Client: What is the target, and where does the binder sit?

Consultant: It is an M48 family metallopeptidase from Rhodobacterales, possibly just one domain. The helical minibinder covers a histidine-rich cleft, the loop and strand beside it, and a largely hydrophobic helix at the target's C-terminus. Structures and binding effects here are presumably fair guesses, but they are computed, not measured.

Client: These are the starting sequences.

Target: MAPRLEHWSSHLGVATETWGIRPMKTKWGSCNPDKKIVWLNLELAKKPVRAIEYVLLHELAHLISPRHDERFIKVLDDNMPKWRSIRDELNQYPLAAWEDLQALAR

Binder: MSELEIVKEEYSELLDELEEIYENGKETKENLDKALERLKDITNFLNWEVYPDDEEEGLFEEVEDIFEEAAELLKRLYIRYIKKNQ

A model of the two together, with the target as the first chain:
């Protein structure tokens, strides 16, 4: 993950003060734009590379725009035109807390 | 109301609804599936759209605790529903 974070950081012209990988219950990633901190969900490492790339781009784009406004969307559109498809794919993977629920609902 | 407060309220309303279903034994495939869809919708919003600041760290933990309560209760309801329909 570190080389890919460095790639996207350099490409977007942003930098993190801190980044890491940790278990997360409700999010694939997070960004604190004021402190320039990016966290990535430990479970993301088990997902396809395109999903990892999307989450990295998404969280780093918050260093450019903290909200999902026109600027943020433009960053995603310019750098990953199929990002909506990848996000939709990620939404189908259970976060750990509800994996059992999806199995039971079948 | 902040986005995180909105999410807290949404999870709390879902938890209250699930508690009522549980207490009254009224689970159906339909109302459990709707609750699961609601849980997914709230969580997808939290996942992609809500970025808590430093002052909101405690509130975010509360939100995740309520999420866990709702998810656990919904799991219990599915198990009870399945047993009733075996």
């Amino acid at each position: 993950m570190a080389p890919r974070l460095e790639h996207w950081s350099s490409h977007l012209g942003v930098a993190t003060e801190t980044w890491g990988i940790r278990p997360m219950k409700t999010k694939w990633g997070s960004c604190n734009p004021d402190k320039k901190i990016v966290w990535l969900n430990l479970e993301l490492a088990k997902k396809p590379v395109r999903a990892i790339e999307y989450v990295l781009l998404h969280e780093l784009a918050h260093l450019i725009s903290p909200r999902h406004d026109e600027r943020f969307i433009k960053v995603l559109d310019d750098n990953m035109p199929k990002w909506r498809s990848i996000r939709d794919e990620l939404n189908q993977y259970p976060l750990a807390a509800w994996e059992d629920l999806q199995a039971l609902a079948r | 109301m902040s986005e995180l407060e909105i999410v807290k309220e949404e999870y709390s309303e879902l938890l209250d609804e699930l508690e009522e279903i549980y207490e009254n034994g009224k689970e159906t495939k339909e109302n459990l599936d709707k609750a699961l869809e609601r849980l997914k919708d709230i969580t997808n919003f939290l996942n992609w759209e809500v970025y808590p600041d430093d002052e909101e760290e405690g509130l975010f933990e509360e939100v995740e605790d309520i999420f866990e309560e709702a998810a656990e209760l919904l799991k219990r309801l599915y198990i009870r529903y399945i047993k009733k329909n075996q």

Each mutant carries substitutions in the binder and is compared with the best design so far, the reference. What does E64→P + Y78→D do?

Consultant: It is predicted to weaken binding, and has no reliable pose. In the reference, binder E64 hydrogen-bonds to target T26, and binder Y78 rests on target L101, L104 and A105. Proline could disrupt the third helix, while aspartate suits that greasy patch poorly.

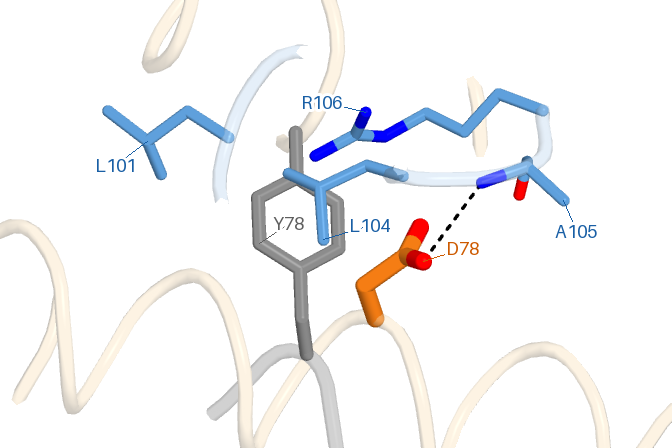
Y78→D beside target L101, L104, A105 and R106, with the old side chain gray, the new one orange and target residues blue. In every panel, a dashed line is a polar contact in that particular model; some don't hold up in repeat predictions, and the text doesn't count them.

Client: And E3→S + L36→D + T43→V?

Consultant: A predicted loss, with the placement uncertain. Binder E3 only grazes the target, but L36 meets target L101, and T43 lies against target T26 and W98. Putting a charge beside L101 is a plausible cost, though these substitutions cannot be separated.

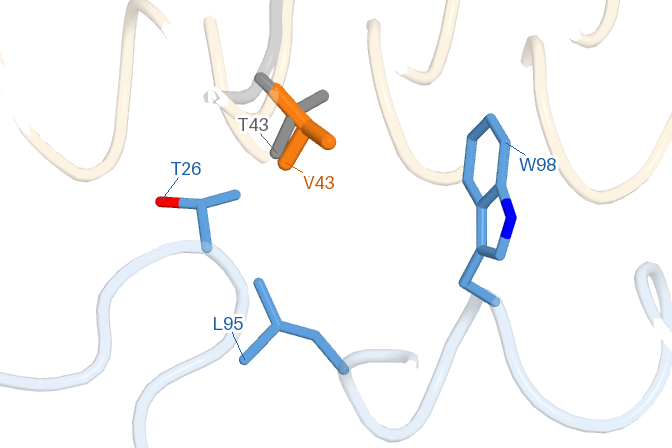
T43→V with target T26, L95 and W98.

Client: What about V50→I + Y51→D?

Consultant: Predicted binding is about unchanged. Binder loop position 50 bonds to target K27 through its backbone, which isoleucine preserves. Aspartate gives up the tyrosine's hydrogen bonds to target H58 and E59 and sits near the like-charged E59. The contacts don't explain why that costs so little.

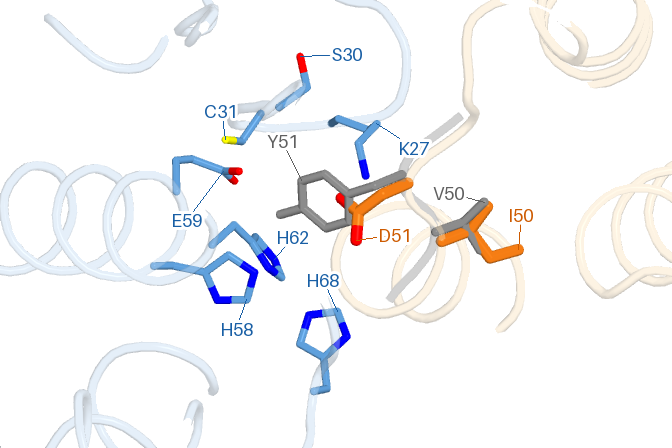
V50→I + Y51→D with target K27, H58, E59 and H62.

Client: How does D33→S + N44→T fare?

Consultant: There is no clear predicted gain or loss. In the binder's second helix, D33 hardly reaches target A105 to begin with, and threonine at 44 loosens a contact with target N91. Both look peripheral, and the starting design remains the reference.

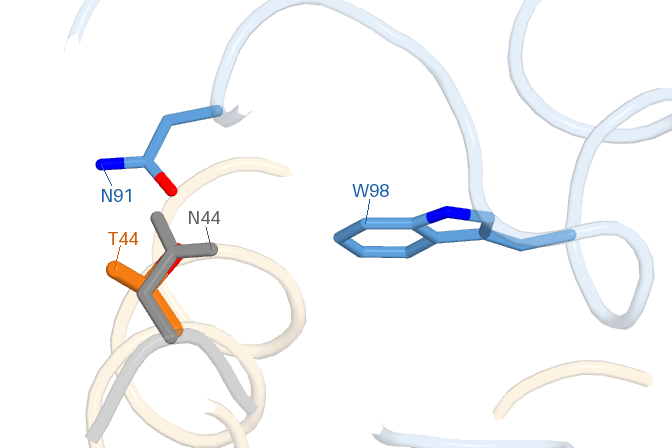
N44→T with target N91 and W98.

Client: What happens with Y51→Q + P52→F?

Consultant: This is predicted to strengthen binding greatly, and becomes the reference. Glutamine trades the tyrosine's bonds to target H58 and E59 for bonds to target H62 and the C31 backbone. Phenylalanine lies against target K27, where proline made no lasting contact, and an aromatic ring suits a lysine's hydrocarbon stem. Binder E57 also gains a salt bridge to target R22. The credit belongs to the pair.

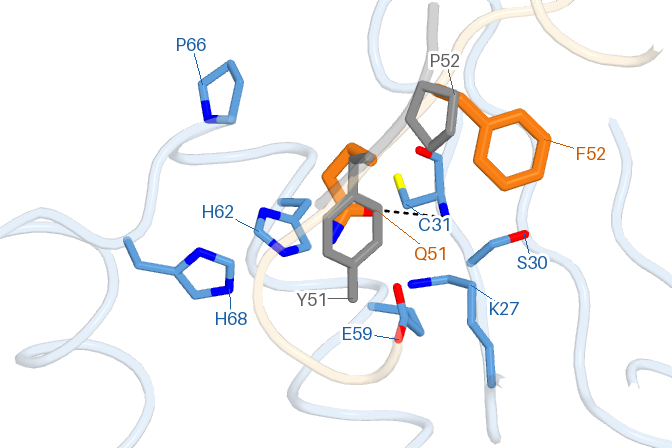
Y51→Q + P52→F with target K27, C31, E59 and H62.

Client: And L36→M + V50→Q + D53→Y?

Consultant: A large predicted loss, with no dependable pose. In the reference, binder L36 touches target W98 and L101, while V50 and D53 belong to the binder loop lying by target K27 and N32. Reshaping that loop may be costly, but the cause is unresolved.

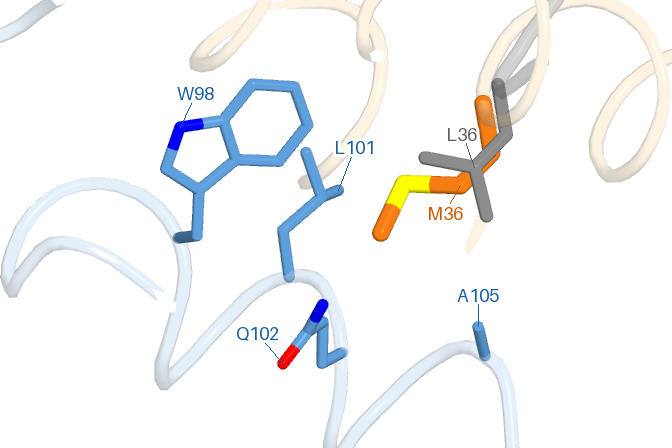
L36→M with target W98, L101, Q102 and A105.

Client: What comes of E49→D + Y78→I + I79→L?

Consultant: Binding is predicted to weaken. Binder position 49 keeps its hydrogen bond to target H68, and 79 still meets target L104. Isoleucine at 78, however, reaches only L104, whereas tyrosine also covered target L101 and A105. Binder K29 loses its bond to the A105 backbone too. Reduced coverage of this helix is the likely cost.

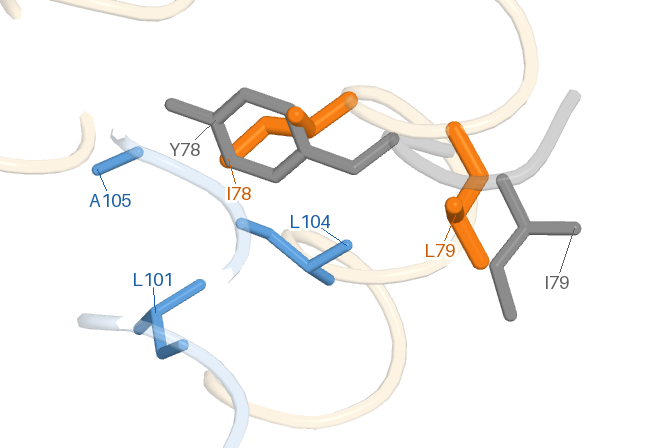
Y78→I + I79→L with target L101, L104 and A105.

Client: How about K40→R + L46→E?

Consultant: That is predicted to weaken binding sharply, leaving the pose in doubt. Binder K40 lies against target W98 in the reference, and L46 against target T26 and K27. Glutamate might seem a good partner for K27, but it would replace a hydrophobic contact with a charge that may be partly buried.

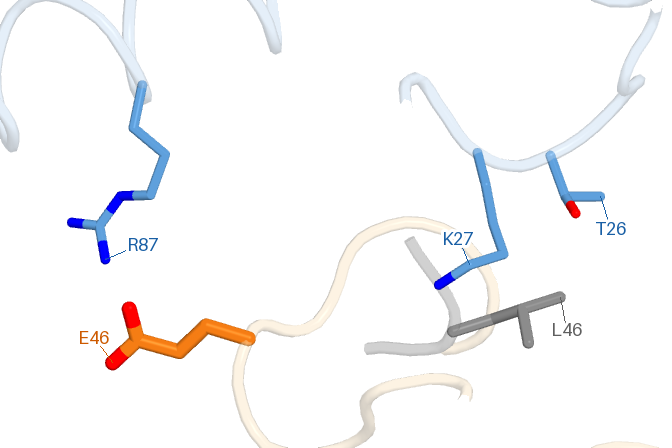
L46→E laid onto the earlier design's pose, with target T26, K27 and R87.

Client: And L46→V + E49→D + F60→P?

Consultant: The predicted loss is large, and no trustworthy pose emerges. Binder L46 and F60 both flank target K27 in the reference, with F60 also touching target M24. Valine shortens one side chain, while proline removes the ring and may distort the third helix. Those seem likelier causes than D49, which has already proved able to reach target H68 in a model.

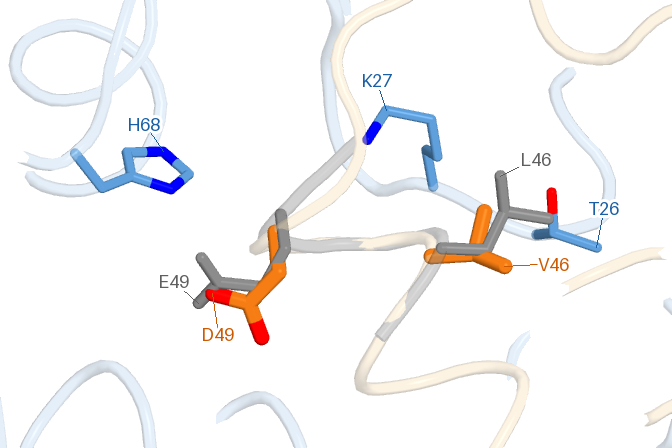
L46→V + E49→D with target T26, K27 and H68.

Client: What does E57→Y + I79→M give?

Consultant: A predicted loss. Tyrosine still touches target R22 but cannot form the glutamate's salt bridge, and binder D54 loses its hydrogen bond to target N32. Methionine keeps the contact with target L104, so the missing polar links are the more apparent explanation.

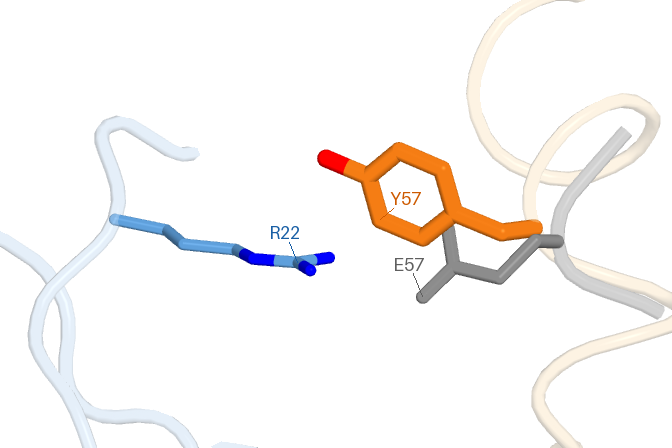
E57→Y with target R22.

Client: And E61→V + I82→L?

Consultant: Predicted binding stays much the same. Both lie in the binder's third helix, where 61 has no lasting target contact and 82 only brushes target L104, before and after.

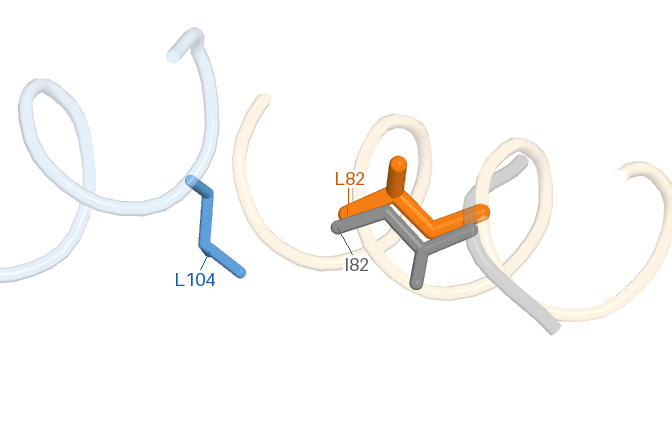
I82→L with target L104.

Client: What about W48→A + F67→W?

Consultant: This mutant is predicted to weaken binding severely. Binder W48 fills a pocket lined by target W28, Y54, R87 and L90, and hydrogen-bonds to target N91. Alanine merely grazes target H58 and H68. Tryptophan at 67 keeps the phenylalanine's contacts with target K25, T26, A97 and W98, so the emptied pocket is the probable cause.

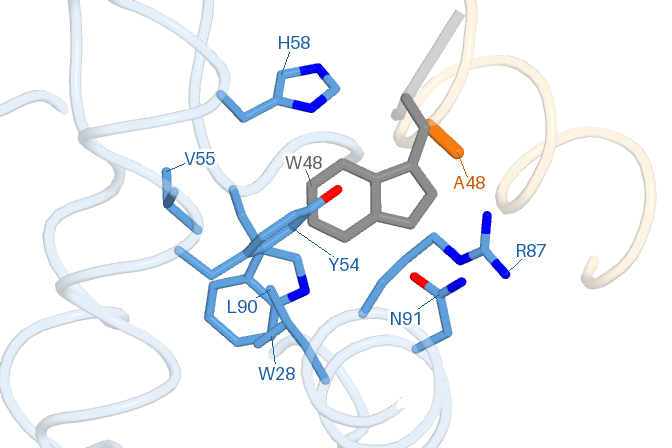
W48→A with target W28, Y54, H58, R87, L90 and N91.

Client: How does L36→A + L39→Y do?

Consultant: It comes out as a predicted loss. Alanine lets go of target L101 and scarcely reaches target W98. Tyrosine at 39 touches both, but binder K29, T43 and F67 lose contacts with target A105, T26 and W98, respectively. Bulk at 39 apparently does not replace bulk at 36.

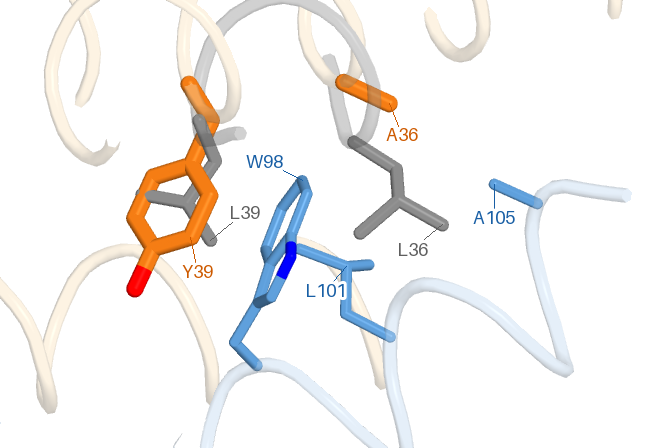
L36→A + L39→Y with target W98, L101 and A105.

Client: And L36→Y + K40→Y?

Consultant: A predicted gain, making this the new reference. Tyrosine at 36 keeps target W98 and L101 and extends to target Q102 and A105. Tyrosine at 40 meets W98, as lysine did. Broad rings plausibly cover this helix face better, though either substitution could contribute.

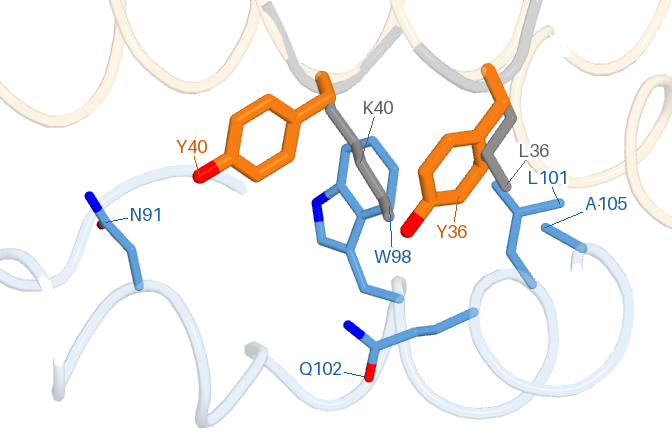
L36→Y + K40→Y with target W98, L101, Q102 and A105.

Client: What follows from Y36→L + D41→K + Q51→Y?

Consultant: Binding is predicted to weaken greatly. Leucine gives up target Q102 and A105. Tyrosine at 51 loses the hydrogen bond to target H62 and lies against target P33 and P66 instead. Binder position 41 has no stable target contact either way, so the result supports Y36 and Q51 jointly.

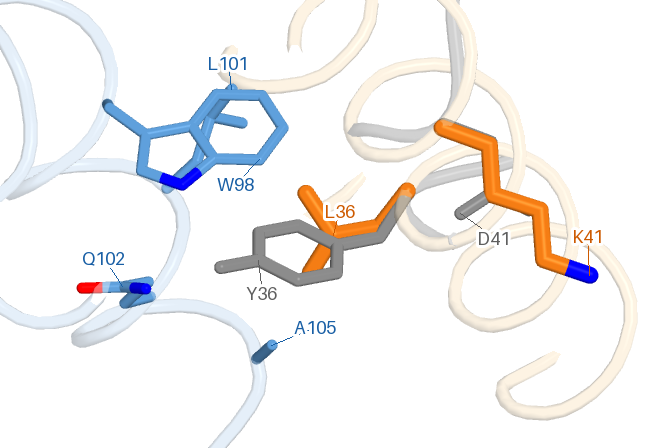
Y36→L + D41→K with target W98, L101, Q102 and A105.

Client: What about K29→H + N44→P?

Consultant: A large predicted loss, without a credible pose. Binder K29 hydrogen-bonds to the backbone of target A105 in the reference, and histidine may be too short for that. Position 44 accepted threonine earlier, but proline could kink the second helix just ahead of binder W48.

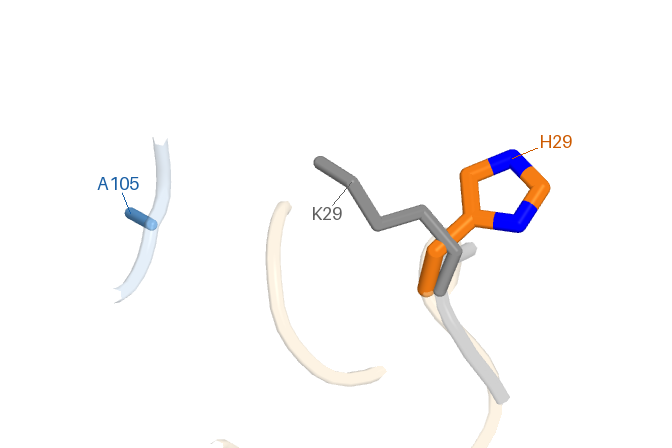
K29→H laid onto the earlier design's pose, with target A105.

Client: And E3→D + E49→D + A71→V?

Consultant: This is predicted to strengthen binding, and is carried forward as the reference. Valine, in the third helix, settles against target L101, which alanine hardly reached. Binder D49 retains the hydrogen bond to target H68, and D3 just grazes target R67. Better hydrophobic filling at 71 is a reasonable explanation, though nothing isolates it. D49 also appeared in mutants with predicted losses, so its own effect is unclear.

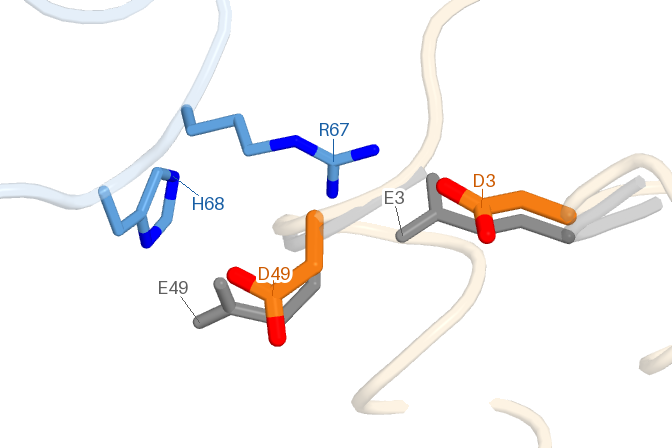
E3→D + E49→D with target R67 and H68.

Client: How does K29→N + N47→M turn out?

Consultant: As a predicted loss. The shorter asparagine at 29 no longer bonds to target A105. Methionine at 47 touches target K27 and W28 but cannot make the old side chain's hydrogen bond to the W28 backbone. Exposed backbone groups probably want polar partners of the right length.

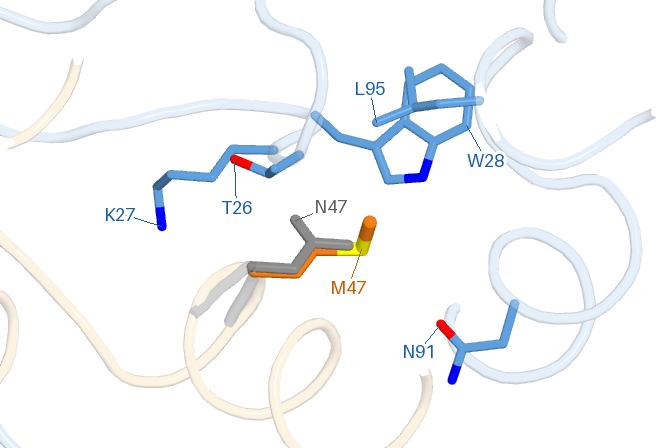
N47→M with target T26, K27 and W28.

Client: And D53→M + I82→V?

Consultant: It is predicted to weaken binding. Methionine in the binder loop reaches target P33 and D34, whereas aspartate only skimmed target N32, and valine loses a faint contact with target L104. These contacts don't explain the result well.

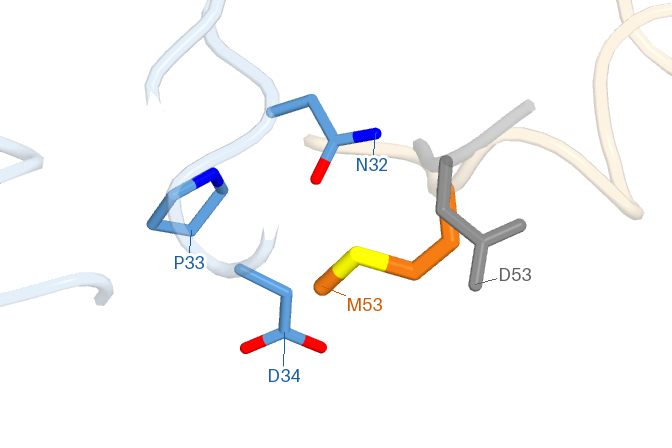
D53→M with target N32, P33 and D34.

Client: Which design is best overall?

Consultant: The one carrying E3→D + L36→Y + K40→Y + E49→D + Y51→Q + P52→F + A71→V. It shows a large predicted gain over the start, and its interface is modelled with confidence.

Final binder: MSDLEIVKEEYSELLDELEEIYENGKETKENLDKAYERLYDITNFLNWDVQFDDEEEGLFEEVEDIFEEAVELLKRLYIRYIKKNQ

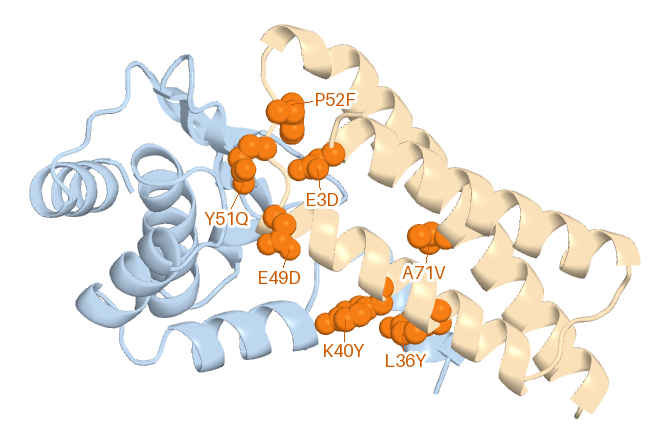
The whole final complex, with the target pale blue, the binder pale orange and side chains that differ from the start as orange spheres.

Client: So what does this target want from a binder?

Consultant: The predictions favor tryptophan at binder position 48, filling the pocket by target W28, Y54, R87 and L90. Along the target helix from W98 to A105, they favor broad hydrophobic coverage, with tyrosines at binder 36, 40 and 78 and valine at 71. Around target M24 to K27, the preferred binder has L46 and aromatic rings at 52, 60 and 67.

Polar partners complete the modelled interface. Binder Q51 pairs with target H62, an acid at 49 with target H68, and E57 with target R22, while binder K29, N47 and E64 bond to the target's backbone.

The predictions argue against prolines within the binding helices, acids in place of hydrophobic contacts, shrinking the large anchors, and trading hydrogen bonds or salt bridges for mere bulk. Since the substitutions come in groups, each single-position preference remains an inference.